Reshaping a minibinder against a Wolbachia dTTP/UTP pyrophosphatase

An arginine on one of the target's strands is the hub of this site, with side chains from two binder helices converging on it and more arginines and lysines around it. The target is the dTTP/UTP pyrophosphatase of Wolbachia sp. subsp. Drosophila simulans, and the binder has 90 residues.

Target sequence: MTERSLNNLILASSSKRRIALLKQINIEPGLILPADIDEAPLKKELPKDYSIRMAKSKAEKIQSSNPNYFVLGVDTVVACGRRILLKAENVEQAEKCIRLLSGRRHRVYTSVCLLTPDQSKQHIRTVVTIVKFKRLSEQEIKYYLASEEWKNRAGGCNIQGLAGVFVLFLRGSYSSVIGLPLHETYCLLSNYFNFNLY

Starting binder: MKKYEEMDEDELVDKINEYINILDDLERQSGKPVLIEFFPSEGGEPGNYTLDQLEQYAVEGEYSDKDKIKLLKRLEKKIKRLRKELKKNQ

This is the structural model for those sequences.
Amino acid sequence: MTERSLNNLILASSSKRRIALLKQINIEPGLILPADIDEAPLKKELPKDYSIRMAKSKAEKIQSSNPNYFVLGVDTVVACGRRILLKAENVEQAEKCIRLLSGRRHRVYTSVCLLTPDQSKQHIRTVVTIVKFKRLSEQEIKYYLASEEWKNRAGGCNIQGLAGVFVLFLRGSYSSVIGLPLHETYCLLSNYFNFNLY
Amino acid sequence: MKKYEEMDEDELVDKINEYINILDDLERQSGKPVLIEFFPSEGGEPGNYTLDQLEQYAVEGEYSDKDKIKLLKRLEKKIKRLRKELKKNQ
């Protein structure tokens, strides 16, 4: 297995946004194999710890069947204080989340975990971004919920879409909020793969 | 309002988050950054902290419950002062 070939890199995520973000920096993983793991938070688990554990678990799950590959696991967590906001599976959950975030800041934690072949080394980076929503009117809430852009997003948040007009400020990494911190990911991969952005 | 000393850690963090959000709005209205002078009980020098730093440290378990309560009292005082200043200037 060559350490210089992206053919030896697995992205343990089916997220189209993460694939697009990697492609934006000329990184195309050789395989895309989503991990199916138990994503329930542990009792009293802090949002940062949860994001790290998920990124690790996804990478480990995929590498257990692919021991000779580098595996990149990623997880994105939206939290209000210590309250973890999971993916909204229906409109009622999405509404609860958006009403909680109205007029409030939330933190977006994205953790990346790079496992080297045979799990000989593990590298973890976590990026935290603060996002503040304006206070939302009932009309804005109804319009956003009807858009269905909340589907499959942590906390129902999709700031690339209509919810972008709710953002009063963002402090941190935009790409991390979208799903993949480009700087930290590039730095991790550049230790093992030879690519040239310049 | 429930006394701070009767709150568990998660309730204290929720209350800190609530006050931080009020201070965010006051910061935007005033156009001036908010800094909080705060001194954790485990010693060291008083520091001037941003709202982002204080919330992060509280959420991540860097402050004891005693220090969270101390922080809440400091945030209350800052909110009261800024509200008075902004009302006076309207």

That arginine is target R105. Each trial makes its swaps in the incumbent, the best binder so far. All structures and binding changes here are computed predictions, with nothing measured at the bench.

1. The swaps are N to D at position 21, E to M at 55, A to V at 58 and V to D at 59. Binder N21 touches target R104, R105 and K132, E55 pairs with R105 and R107, and the backbones of A58 and V59 hydrogen-bond to R82. Predicted affinity falls sharply. No reliable pose emerges, and losing the E55 salt bridges is one plausible cause.

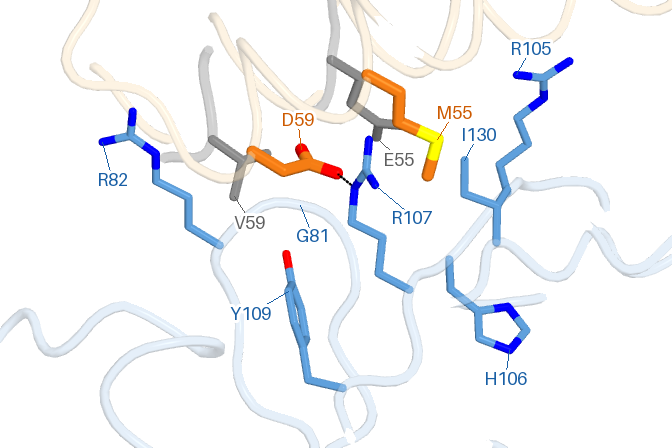
E to M at 55 and V to D at 59, with old side chains gray, new ones orange and target residues, including R82, R105 and R107, blue. These views use one predicted model apiece and draw its polar contacts as dashes; the description keeps to bonds found in a majority of the models.

2. This trial swaps E to S at position 9, D to W at 24, A to D at 58 and G to D at 61. Binder E9 and A58 contact target R82, G61 grazes it, and D24 pairs with R105 and K132. The result is a large predicted loss. The binder's placement becomes uncertain, perhaps because two salt-bridging acids are gone.

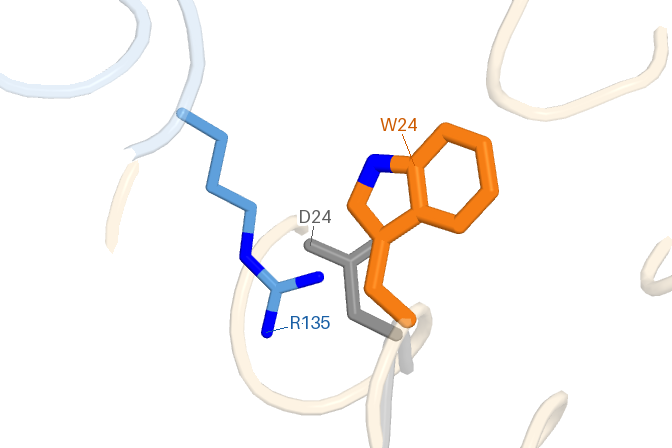
D to W at 24 with target R135, the old binder overlaid on the new pose.

3. Next come E to M at position 55, Q to D at 56, V to D at 59 and K to E at 84. Binder E55 pairs with target R105 and R107, Q56 skims R107, V59 rests against G81, and K84 has no stable partner. The set is predicted to be strongly deleterious. There is no dependable pose to read, but extra negative charge is apparently not enough for this basic site.

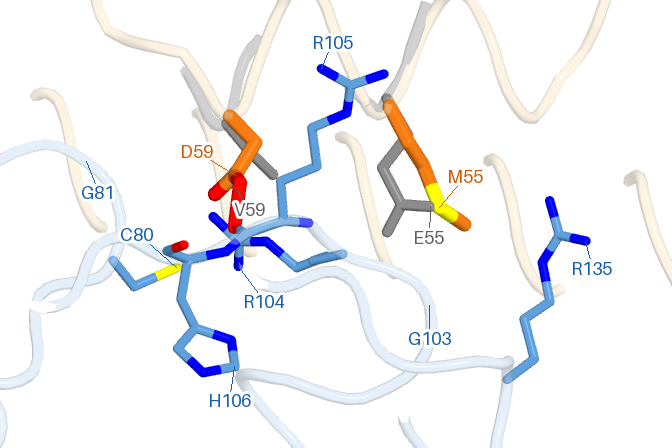
V to D at 59 and E to M at 55 with target G81, R104 and R105, the old binder overlaid on the new pose.

4. The first helix takes V to P at position 13, I to Y at 20 and D to Q at 24. Binder V13 and I20 lie against target R82 and R105 respectively, while D24 pairs with R105 and K132. These swaps are predicted to weaken binding greatly. The pose is unresolved; proline may disturb the helix, and glutamine cannot form salt bridges.

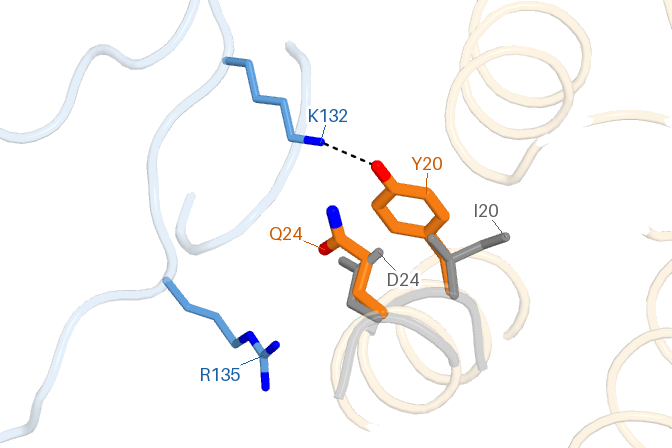
D to Q at 24 and I to Y at 20 with target K132 and R135, the old binder overlaid on the new pose.

5. A single swap, Q to E at position 56, alters a residue that only brushes target R107. It is predicted to be neutral, so the starting design remains the incumbent. Binder E56 still hardly reaches R107. Elsewhere, binder D25 gains target R135 and E60 gains K48 and Y109, without evident benefit.

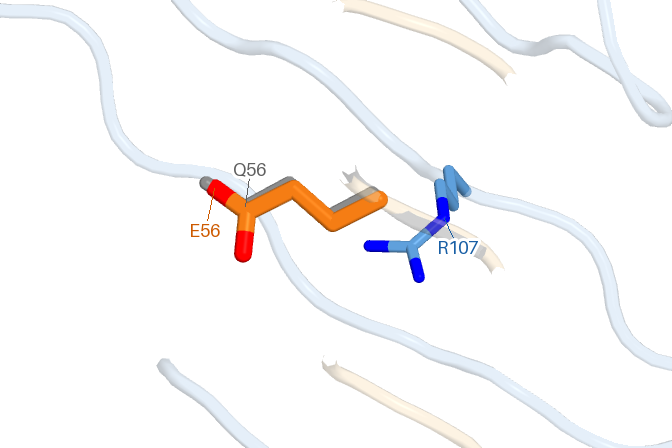
Q to E at 56 with target R107.

6. Here the swaps are N to D at position 21, R to L at 28, N to A at 48 and V to F at 59. Binder N21 hydrogen-bonds to target R105 and K132, R28 leans on L168, V59 meets G81, and N48 has no lasting contact. Predicted affinity drops steeply. With no trustworthy pose, contacts cannot identify the cause.

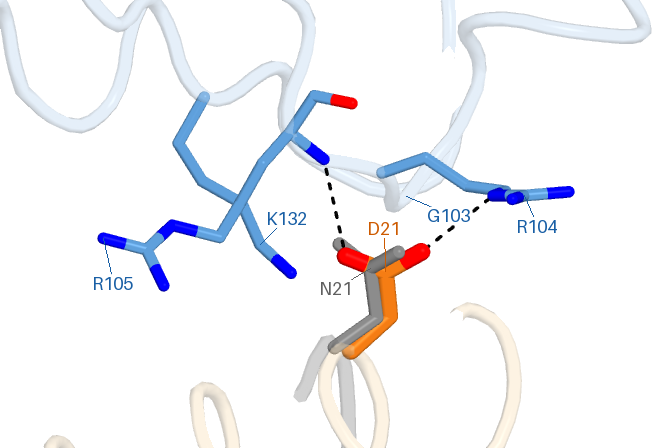
N to D at 21 with target R104, R105 and K132.

7. This trial combines N to Y at position 17, N to K at 21 and D to Q at 52. The binder's two asparagines contact target R104, with N21 also reaching R105 and K132, and D52 pairs with R105 and R171. A large predicted loss follows. The binder finds no convincing placement, possibly because it adds a positive charge and removes a negative one opposite basic residues.

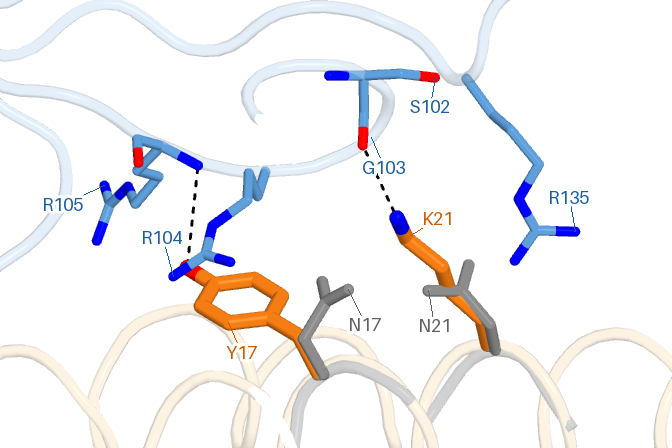
N to K at 21 and N to Y at 17 with target R104 and R105, the old binder overlaid on the new pose.

8. The swaps are D to E at position 8, Q to E at 56 and Y to F at 63. Binder Q56 grazes target R107, and the other two sit in loops without steady target contact. Predicted affinity rises, and all three enter the incumbent. Their contacts are unchanged, though binder D24 now rests against target F169. The contacts do not clearly explain the gain, and the swap at 56 is neutral alone.

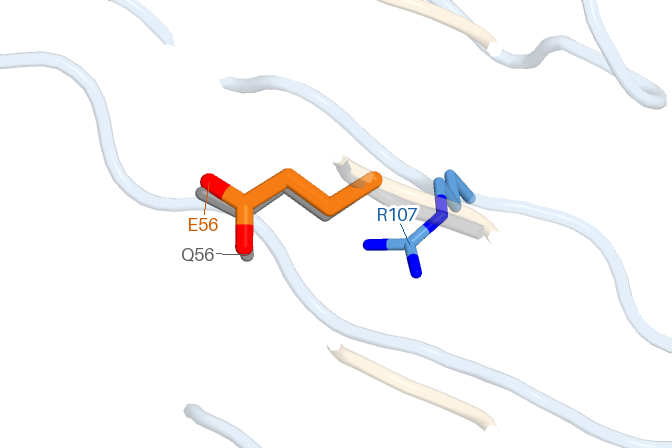
Q to E at 56 with target R107.

9. Next are D to E at position 10, N to D at 21 and G to D at 43. Binder D10 pairs with target R82, N21 touches R104, R105 and K132, and G43 has no stable partner. The combination is predicted to weaken binding. Binder E10 keeps the salt bridge and D21 forms new ones with target R104 and K132, while binder E9 loses its packing against R82. Those new bridges may not repay the cost of stripping water from an acid.

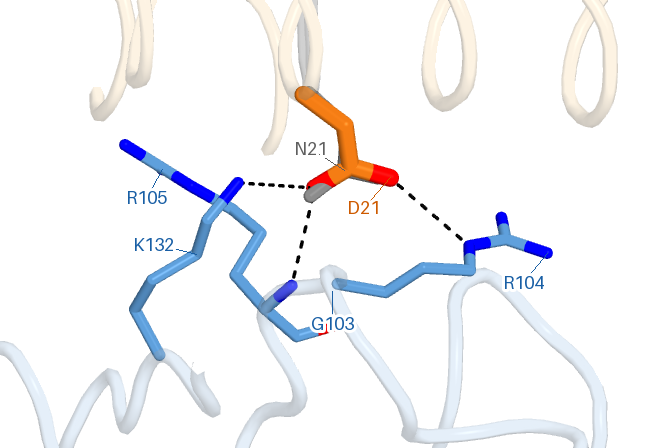
N to D at 21 with target R104, R105 and K132.

10. The lone swap is N to S at position 21, where asparagine lies against target R104 and hydrogen-bonds to K132 and the R105 backbone. Predicted affinity rises sharply, and S21 joins the incumbent. Serine keeps these contacts except the side-chain bond to K132. Binder N17 now reaches the target's R105 backbone, D14 pairs with R104 and V13 meets G81, although D24 loses its bridge to K132. A smaller, neutral residue probably lets the helix settle more snugly.

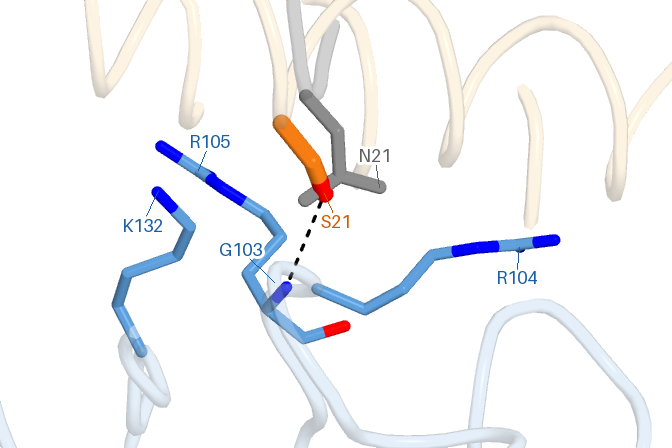
N to S at 21 with target R104, R105 and K132.

11. This trial swaps E to Q at position 18, F to D at 39, G to S at 43 and Y to K at 57. Only binder E18 has a steady contact, against target R104. The set is predicted to be beneficial, and all four carry forward. Binder Q18 keeps that contact, R28 gains a hydrogen bond to the target's L168 backbone, and D14 loses its bridge to R83. No individual swap can be credited.

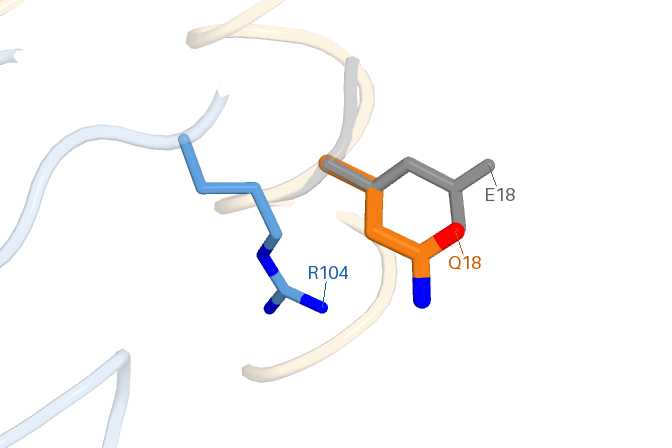
E to Q at 18 with target R104.

12. The swaps are N to S at position 17, S to E at 21, D to G at 24 and A to W at 58. Binder N17 and S21 hydrogen-bond to the target's R105 backbone, D24 pairs with its side chain, and A58 bonds to R82. Predicted affinity falls heavily. No credible pose remains, perhaps because several contacts with R105 are disturbed at once.

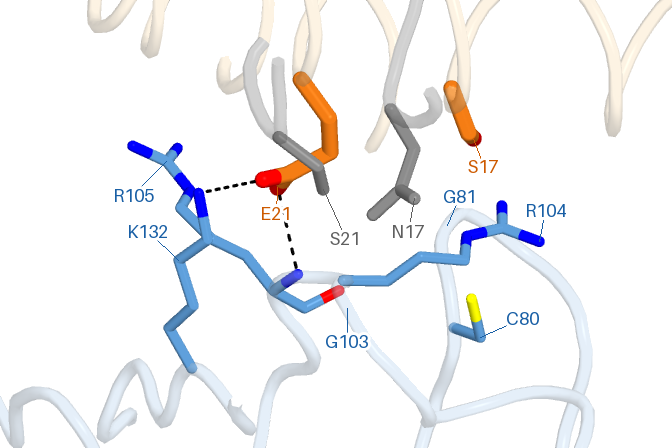
S to E at 21 and N to S at 17 with target R104, R105 and K132.

13. D to Q at position 25 replaces an acid paired with target K132. This is predicted to be deleterious. Binder Q25 only skims target K132 and L168. Binder D24 picks up a bridge to K132, but V13 loses G81 and R28 loses its bond to L168. The acid at 25 seems to help seat the whole helix.

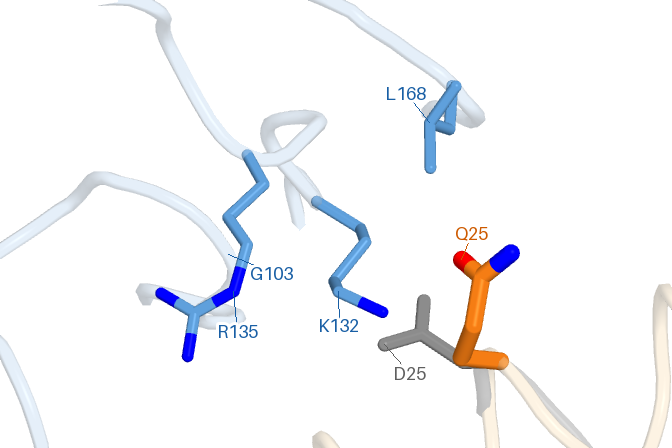
D to Q at 25 with target K132 and L168.

14. Here the swaps are D to W at position 10, I to Q at 20 and S to D at 21. Binder D10 pairs with target K44 and R82, I20 lies against R105, and S21 bonds to the R105 backbone. The predicted loss is large. The pose shifts, with binder W10 against target C80, R83, L100 and R104, Q20 bonded to R105, and D21 paired with R105 and K132. These contacts apparently cannot replace the lost ones, including the binder's salt bridges from positions 9 and 10.

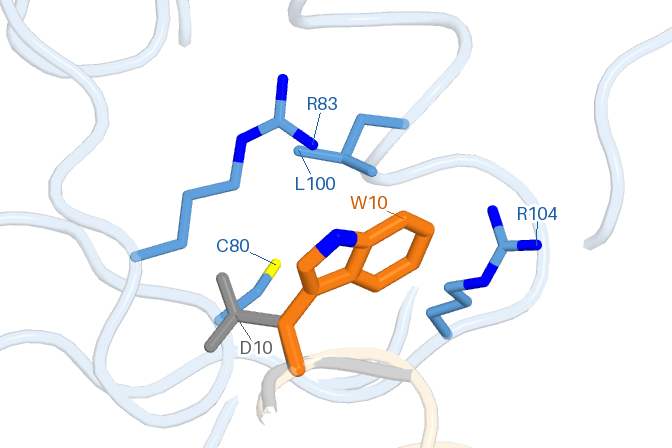
D to W at 10 with target C80, R83, L100 and R104, the old binder overlaid on the new pose.

15. D to E at position 52 lengthens an acid that pairs with target R105 and R171, rests on I130 and bonds through its backbone to R107. Predicted affinity falls. Binder E52 keeps both salt bridges but loses target I130 and R107. New bridges from binder D25 and E27 do not compensate, suggesting that aspartate's shorter reach fits better.

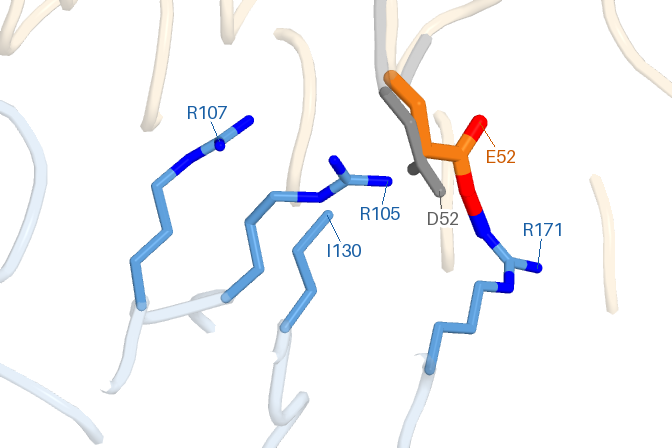
D to E at 52 with target R105, R107, I130 and R171.

16. The swaps are D to T at position 10, D to K at 14, S to D at 21 and V to M at 59. Binder D10 pairs with target K44 and R82, D14 with R104, while S21 bonds to R105 and V59 meets G81. They are predicted to weaken binding severely. The pose is unreliable; lost salt bridges and a lysine facing target R104 could both contribute.

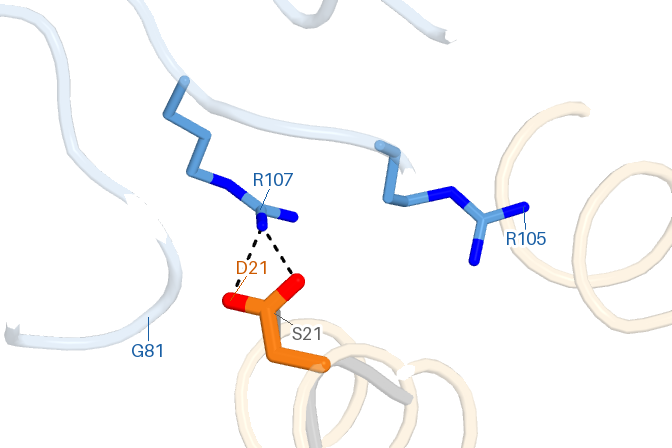
S to D at 21 with target G81, R105 and R107, the old binder overlaid on the new pose.

The best design is the incumbent from trial 11, with predicted affinity far above the start. It carries E8, Q18, S21, D39, S43, E56, K57 and F63.

Final binder: MKKYEEMEEDELVDKINQYISILDDLERQSGKPVLIEFDPSESGEPGNYTLDQLEEKAVEGEFSDKDKIKLLKRLEKKIKRLRKELKKNQ

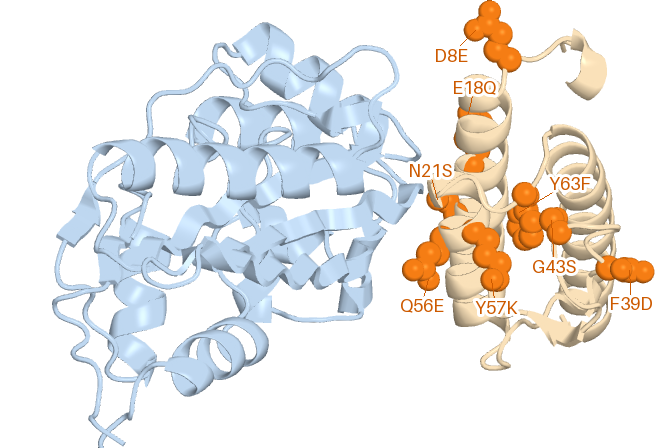
The final complex, with the target pale blue, the binder pale orange and side chains that differ from the start as orange spheres.

For this target, the predictions favor precisely placed acids around a small, neutral residue at binder position 21. Single swaps support serine over asparagine there, aspartate over glutamine at 25, and aspartate over glutamate at 52. The modelled interface also uses binder E9 and D10 against target R82, D14 and N17 against R104, and D24 and E55 against R105. Aliphatic binder residues supply packing, V13 and V59 at the target's G81 loop and I20 along R105, though none is tested alone.

The predictions disfavor combinations that remove paired acids or put bulky residues at these close contacts. Negative charge is no general remedy either: every design with a charged residue at 21 shows a predicted loss, albeit always alongside other swaps. The favored binder keeps its acids paired and position 21 small and uncharged.